Cysteine dioxygenase from Stenotrophomonas, possibly shown here as a single domain, belongs to a family of enzymes that oxidize the thiol of cysteine.

Target sequence: MNEDALASMIATLRSCRSRADYLAAMAHCHIGVRDIAAFCQYGEDGYRRNALDLTEDHELVAICWRDGQASPVHNHGSSQCCVRVLQGALEECRYVRADGARAPLCEAGSSRLEPSAETAFDSAEDFHRLTGAHPDGSISLHLYVPPLADYETVELPS

The starting point is a 91-residue minibinder, which serves as the first template.

Starting binder sequence: MEKTRKNPWQKEIRAVLQKYADKARKGEGVDPDEIIVVELVKPDLGYLKIEISFEEDDEDHITANFKIYDRDDEDEEYEPIMDYSIRVKKE

Computed backbone of the complex, before any changes:
């Protein structure tokens, strides 16, 4: 295991002072599964968040998904979110409110995210659900700036 | 009918995560046979329970595990709403 890549990324994130700094840090991040494997644990009852760096300014998390484990439909509030798939695959379903904040959520599309694929959000109007979609499990790296605080979750009708 | 919820506990959750990660790092109260329970009750926010356990990964590291619940364990639908782990290096 080579912890240099993770430690270097954490040091870079802790030196960031603007959203542009964080975007550059994520774009230049070359963390792979081998760099964080010791931190990655799967949950029995649902996906597990493995915190890599938690500060007042950002949140870096590796999420482990067994096949079929899903997040709720959610936005990220006033936080920016960047997600990169490191191993396995995730199914992403996106949702929008067609006519403004009080309109019902409607599916806006779905896609399969394979290793190296990214998805990112900087508006509270964007909702999505991620679901683990690989029989051997999946791992994704998530960066939230600032840390999640005022996000919403939505239960959709059956 | 669609139902939207705000998630008002995130700052409190992070504070608990940091506190117990710090304790694990310092070797304070890290008995692997114990489950530590932190309960948060606020009149306008409701109830939150965080179950904390520690496990040794190797000679130099401890993992703190956190299961977060929005209710007491009273029925078969008792599942955590969030599940975190933090791996720390011992000081």
């Amino acid at each position: 295991m080579n912890e240099d890549a993770l430690a270097s990324m954490i040091a870079t994130l802790r030196s960031c002072r603007s959203r542009a700094d964080y975007l550059a840090a994520m774009a230049h991040c070359h963390i792979g599964v081998r760099d964080i494997a010791a931190f990655c644990q799967y949950g029995e009852d649902g996906y597990r968040r493995n915190a890599l760096d938690l500060t007042e300014d950002h949140e870096l998390v590796a999420i482990c998904w067994r096949d079929g484990q899903a997040s709720p439909v959610h936005n990220h509030g006033s936080s920016q979110c960047c997600v990169r798939v490191l191993q396995g695959a995730l199914e992403e379903c996106r949702y929008v409110r067609a006519d403004g904040a009080r309109a019902p959520l409607c599916e806006a599309g779905s896609s399969r995210l394979e290793p190296s694929a990214e998805t990112a959000f900087d508006s509270a109007e964007d909702f999505h659900r991620l679901t683990g979609a690989h029989p051997d499990g999946s791992i994704s790296l998530h960066l939230y700036v600032p840390p999640l605080a005022d996000y919403e979750t939505v239960e959709l009708p059956s | 009918m669609e139902k939207t919820r705000k998630n008002p506990w995130q700052k409190e959750i992070r504070a608990v995560l940091q506190k117990y990660a710090d304790k694990a790092r310092k070797g304070e109260g890290v008995d692997p046979d114990e489950i530590i329970v932190v309960e948060l009750v606020k009149p306008d926010l409701g109830y939150l329970k965080i179950e904390i356990s520690f496990e040794e990964d190797d000679e130099d590291h401890i993992t703190a595990n956190f299961k977060i619940y929005d209710r007491d364990d009273e029925d078969e639908e008792y599942e955590p709403i969030m599940d975190y782990s933090i791996r720390v290096k011992k000081e």

The site on the target combines two exposed strand segments, R48 to A51 and E152 to E155, with nearby loops around D45, R97 and P147 to A149. L54, E59 and V61 lie on strands between these regions, and A38 and F39 come from a helix. The starting binder lines its strand 1 against target E152 to E155 and its strand 5 against target R48 to A51, while its helix 1 covers L54 and the P147 loop. No binding has been measured here: the structures, the contacts and every comparison between designs come from computation.

The first variant carries E55Q, on binder strand 3. Its predicted affinity is essentially unchanged, and the template stays. E55 only grazes target Q41, and Q55 does the same. Removing a charge probably matters little at such a marginal position. Elsewhere, the binder's E79 no longer sits close to the like-charged D45 of the target, with no visible benefit.

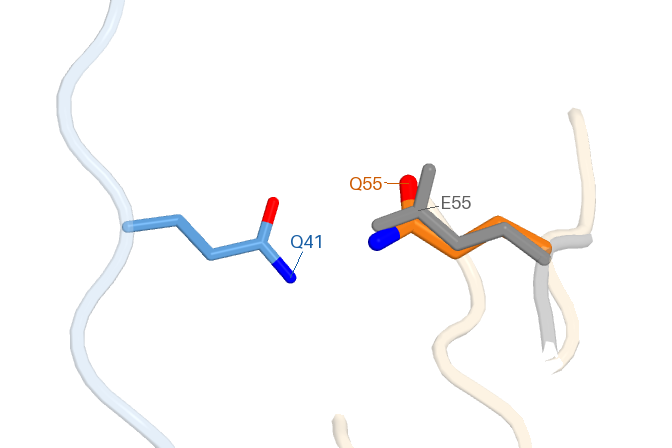
Close-up of E55Q near target Q41, with the old side chain in gray, the new one in orange and the target's residues in blue. Throughout, dashed lines are the polar contacts of just the one model drawn; the discussion ignores those that don't recur across predictions.

The next variant carries I86K, on binder strand 5. It is expected to be a much weaker binder, so the template is kept. I86 rests against target A51, a small nonpolar partner. With K86 the model finds no placement it can trust, so no replacement contacts can be read. A likely reason is that a charged lysine is a poor substitute for a nonpolar side chain beside an alanine.

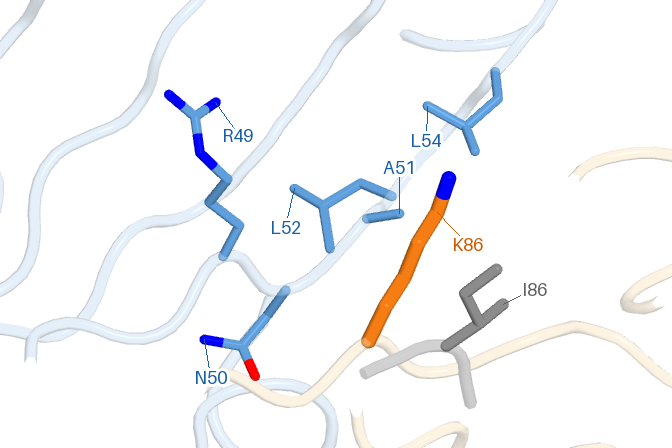
Close-up of I86K, with the variant laid onto the earlier design's pose, near target R49, N50, A51, L52 and L54.

N7F and Y84F are then made together, the first in the loop before helix 1, the second on strand 5. The pair ranks far lower in the prediction and is not carried forward. In the template, N7 pairs backbone to backbone with target Y151, its side chain also hydrogen-bonds to that residue's backbone, and Y84 packs on target R49. Neither phenylalanine has a reliable modelled position. Both mutations remove polar groups, which may contribute, but the pair cannot show which one does the damage.

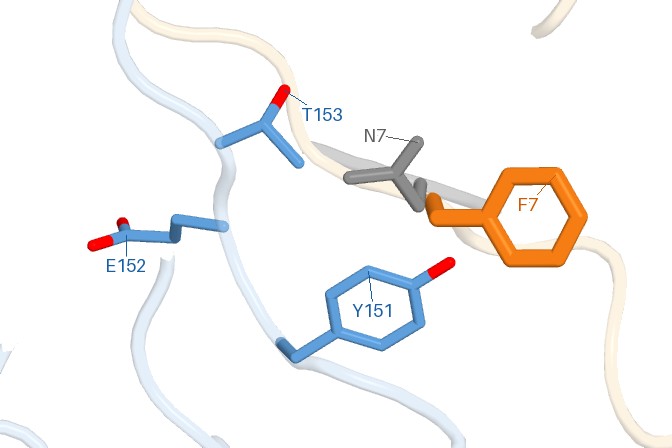
Close-up of N7F near target Y151, E152 and T153.

K3N and N7Y form another pair, on strand 1 and in the loop that follows it. This variant is predicted to bind less well, and the template remains. N3 retains the backbone pairing with target E155. Y7 packs on target Y151 and T153 but gives up both hydrogen bonds that N7 makes to Y151. Nearby, binder K6 gains packing on E152 and Y84 gains a hydrogen bond to E59. The lost polar contacts at position 7 may outweigh these gains, though K3N cannot be cleared of blame.

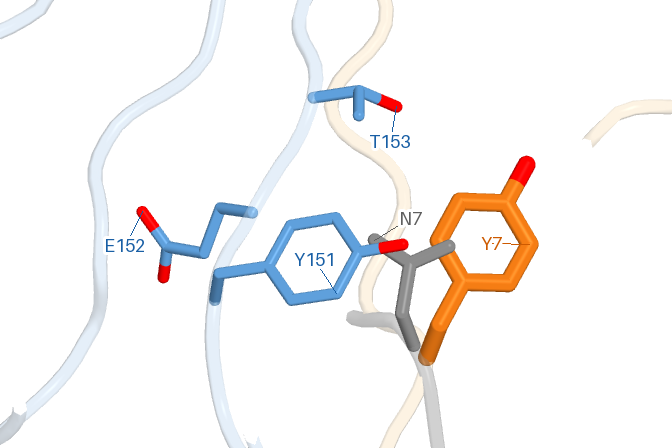
Close-up of N7Y near target Y151, E152 and T153.

K6W places a tryptophan near the end of strand 1. Predicted affinity is far lower, and the template does not change. K6 makes only slight contact with target Y151 and E152, whereas W6 packs on Y151. Yet binder T4 loses its packing on V154, Q10 its packing on L148, and Q18 its hydrogen bond to the backbone of L54. The bulk of tryptophan probably disturbs its neighbors more than its own new contact repays.

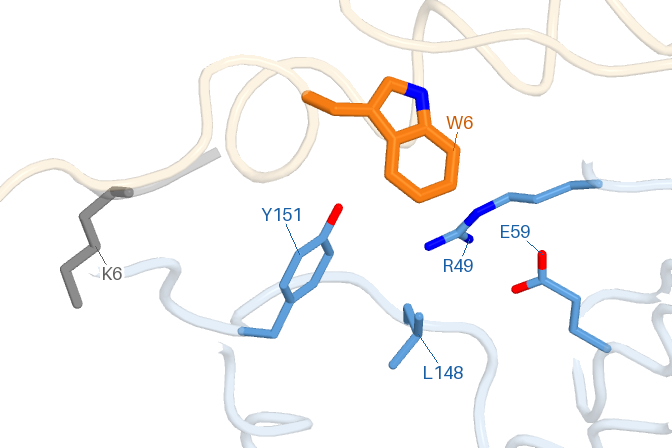
Close-up of K6W, with the old binder laid onto the new pose, near target R49, E59, L148 and Y151.

D83L falls on strand 5, facing the target's D45 loop. The variant comes out ahead in the prediction and becomes the new template. D83 forms a salt bridge with target R48. L83 gives that up but packs on G43, D45, G46 and R48, and the backbone pairing with R49 is preserved. The broader nonpolar contact appears to be worth more here than the single charge pair.

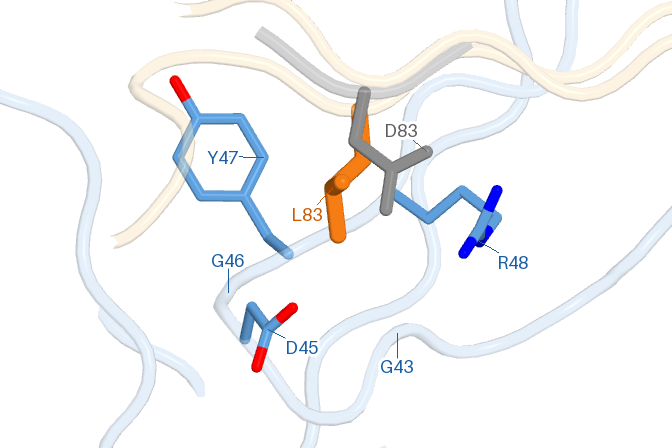
Close-up of D83L near target G43, D45, G46, Y47 and R48.

T4V and N7H are introduced together, on strand 1 and in the loop after it. Predicted affinity is higher, and both mutations are carried forward. V4 drops T4's hydrogen bond to target R97 and its packing on V154, keeping only E152. H7 keeps the backbone pairing with Y151, and its contacts spread to E152 and T153, including a hydrogen bond to T153. Histidine is both aromatic and polar, which may suit this mixed patch, but the two mutations are not separated.

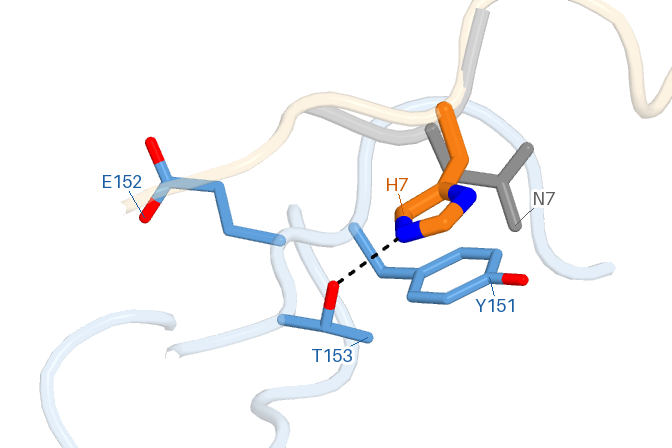
Close-up of N7H near target Y151, E152 and T153.

R14I replaces a charged residue on helix 1 with a nonpolar one. The variant is expected to be a weaker binder, and the template holds. Both side chains pack on target P147, but only R14 also hydrogen-bonds to the backbone of L148, something isoleucine cannot do. Binder Q10 loses its hydrogen bond to Y151 as well, while N65 gains one to R48. The missing polar reach of arginine is the simplest explanation.

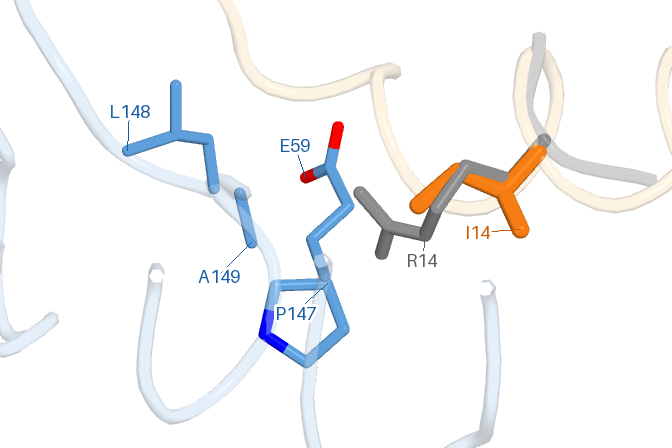
Close-up of R14I near target E59, P147, L148 and A149.

V4S and H7F revisit the two positions changed together earlier. This variant ranks level with the template, which is retained. S4 still packs on target E152 and adds a hydrogen bond to it. F7 keeps its backbone pairing and packing with Y151 but loses the contacts to E152 and T153. Further away, Q10 loses its contacts with Y151 and M82 its packing on R49, while Q18 gains packing on L54. Gains and losses may cancel, and phenylalanine at position 7 is evidently not ruinous in every context.

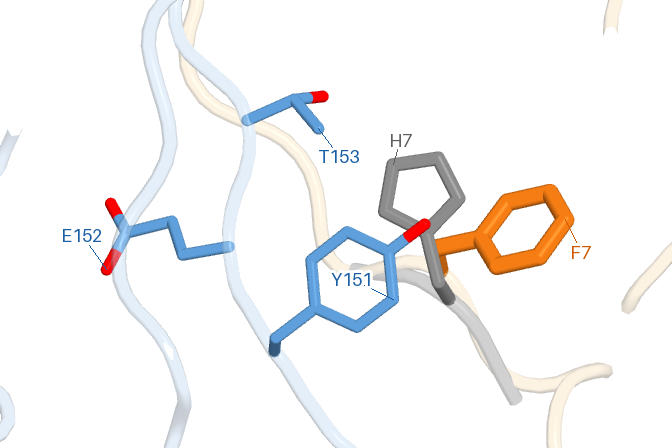
Close-up of H7F near target Y151, E152 and T153.

M1R and S85D pair a change at the binder's first residue with one in the middle of strand 5. Predicted affinity is lower, so neither is kept. Residue 1 hovers at the edge of target E155 and P157 before and after. At position 85, serine's hydrogen bond to target R48 becomes a salt bridge, packing on Q41 is added, and the backbone pairing with R49 and A51 survives. On paper D85 gains contacts, so the contacts do not explain the decline.

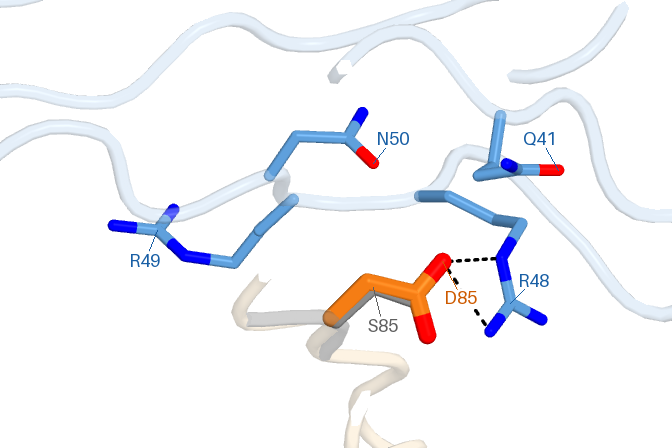
Close-up of S85D near target Q41, R48, R49 and N50.

E55F returns to strand 3 with an aromatic residue. The outcome is again a predicted affinity close to the template's, which stays in place. E55 scarcely meets target Q41, and F55 has no lasting contact with the target at all. With so little interface at this position, there is little for the mutation to change.

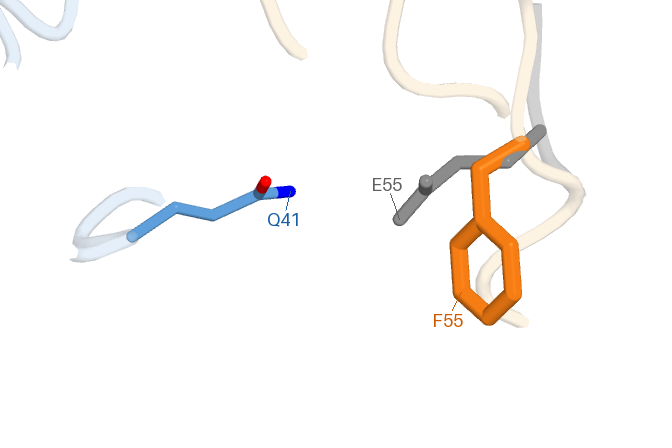
Close-up of E55F near target Q41.

Y84W exchanges one aromatic residue for a larger one on strand 5. The variant falls far behind in the prediction, and the template stands. Y84 packs on target R49 and hydrogen-bonds to E59. W84 has no dependable modelled position, so its contacts cannot be compared. The extra size of tryptophan may be more than this spot accepts.

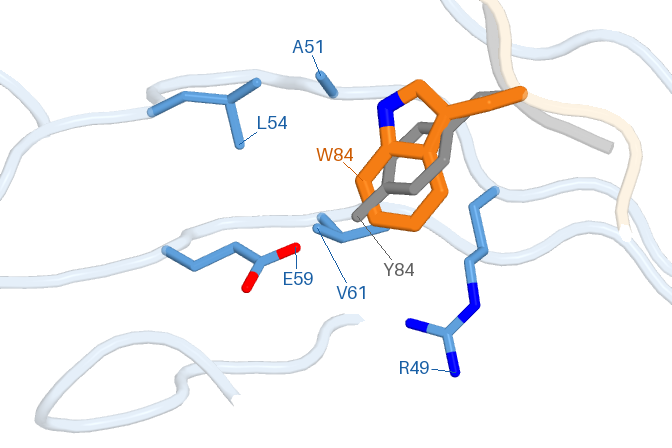
Close-up of Y84W, with the variant laid onto the earlier design's pose, near target R49, A51, L54, E59 and V61.

L17F enlarges a nonpolar side chain on helix 1. It is expected to be a stronger binder and becomes the template. Both L17 and F17 pack on target L54, and binder Y84 now also packs on V61. A larger nonpolar surface against leucine is a plausible source of the gain.

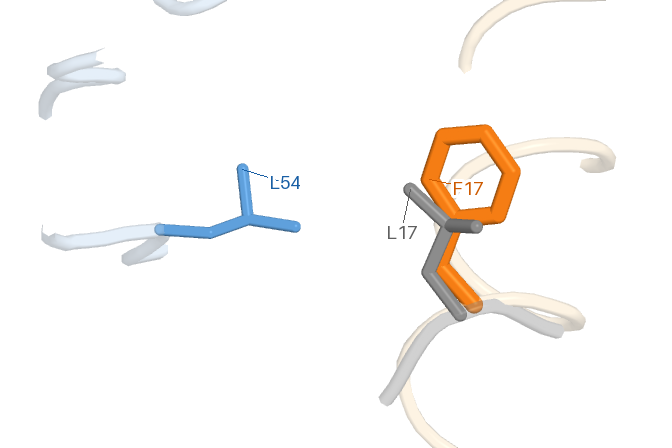
Close-up of L17F near target L54.

S85Q lengthens the side chain at position 85 while keeping it polar and uncharged. Predicted affinity drops steeply, and the mutation is not adopted. S85 hydrogen-bonds to target R48 and pairs through its backbone with R49 and A51. Q85 yields no pose worth reading. Since polarity is retained, the added size is the likelier problem.

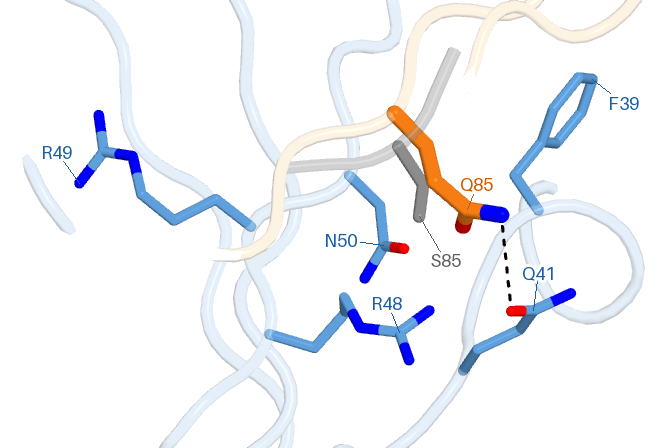
Close-up of S85Q near target F39, Q41, R48, R49 and N50.

F17L and S85R are combined, the first restoring the earlier leucine on helix 1. The variant is predicted to be a much weaker binder, and the template is unchanged. L17 still packs on target L54. R85 gains hydrogen bonds to Q41, N50 and the backbone of F39 and keeps its strand pairing, but the bond to R48 is gone. Binder P80, L83 and Y84 lose packing on D45, G43 and V61 respectively, while I86 regains A51. A long arginine may unsettle the surrounding packing, though F17L could share the blame.

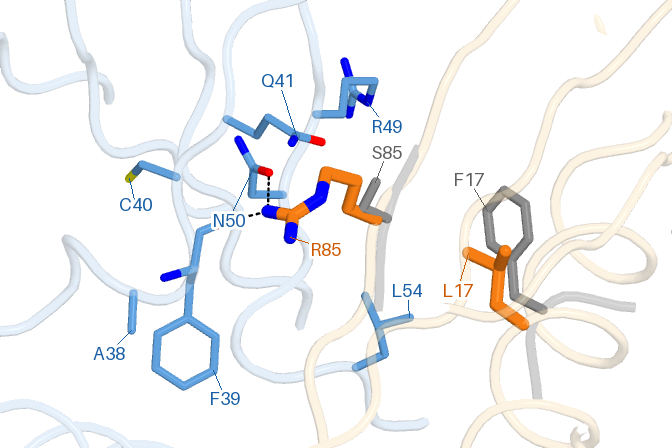
Close-up of S85R and F17L near target A38, F39, C40, Q41, R49, N50 and L54.

Q18R and M82L touch helix 1 and strand 5 at once. The pair neither gains nor loses noticeably in predicted affinity, and the template is kept. Q18 hydrogen-bonds to the backbone of target L54, whereas R18 merely skims T55 and E56. L82 packs on R49 just as M82 does, as expected for two nonpolar side chains of similar size. The lost hydrogen bond has no clear cost in this combination.

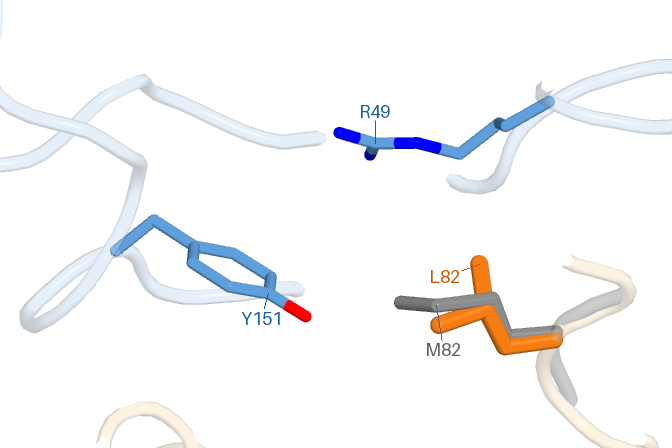
Close-up of M82L near target R49 and Y151.

I81E swaps a nonpolar residue for a charged one on strand 5. Its rank is about equal to the template's, and the template remains. Neither I81 nor E81 makes a steady contact with the target, which fits the absence of any marked effect.

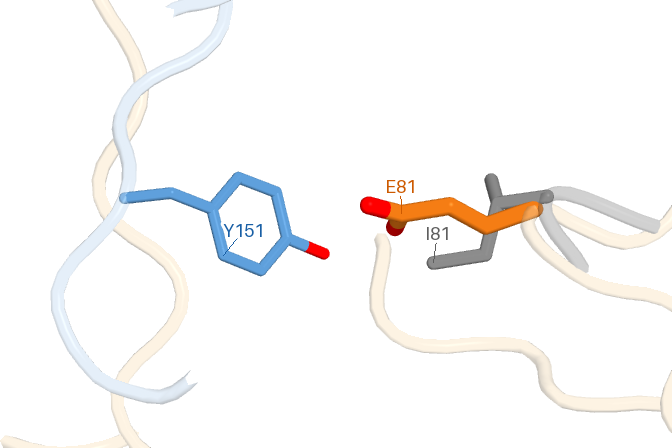
Close-up of I81E near target Y151.

The best design overall is therefore the template carrying T4V, N7H, L17F and D83L, and its predicted affinity is far higher than that of the starting binder.

Final binder sequence: MEKVRKHPWQKEIRAVFQKYADKARKGEGVDPDEIIVVELVKPDLGYLKIEISFEEDDEDHITANFKIYDRDDEDEEYEPIMLYSIRVKKE

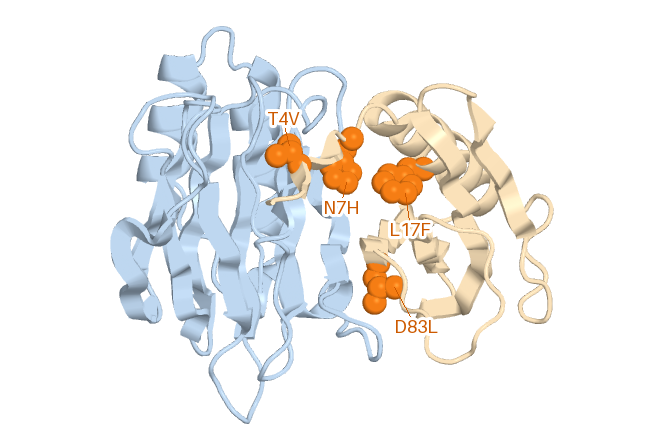
The whole final complex, with the target in pale blue, the binder in pale orange and the side chains that differ from the start as orange spheres.

In the final model, this target is held at two strand edges and by a helix between them. Binder K3 and R5 pair through their backbones with target E155 and T153, and L83 and S85 do so with R49 and A51. The predictions favor keeping these strands in register and choosing side chains that do not disturb them. Position 83 favors a nonpolar side chain that spreads over the D45 loop. Position 84 favors tyrosine, which packs on R49, A51 and V61 and hydrogen-bonds to E59; tryptophan fares badly, and phenylalanine was tried only alongside N7F. Position 85 favors small serine: glutamine alone is strongly disfavored, and aspartate and arginine also lose, though each came with a second mutation. Position 86 favors a nonpolar residue over lysine.

On helix 1, position 17 favors a large nonpolar side chain against L54, and position 14 favors arginine, which reaches the backbone of L148. In the loop, histidine at position 7 belongs to the best design, but its share of the gain, like that of V4, remains unresolved. E2, in a salt bridge with R97, and K67, in one with D45, look useful but were never varied. Tryptophan at position 6 is best avoided, and extra hydrogen bonds or salt bridges should not be trusted on their own, as S85D and S85R show. Positions 55 and 81, with little or no contact, appear free to serve other needs.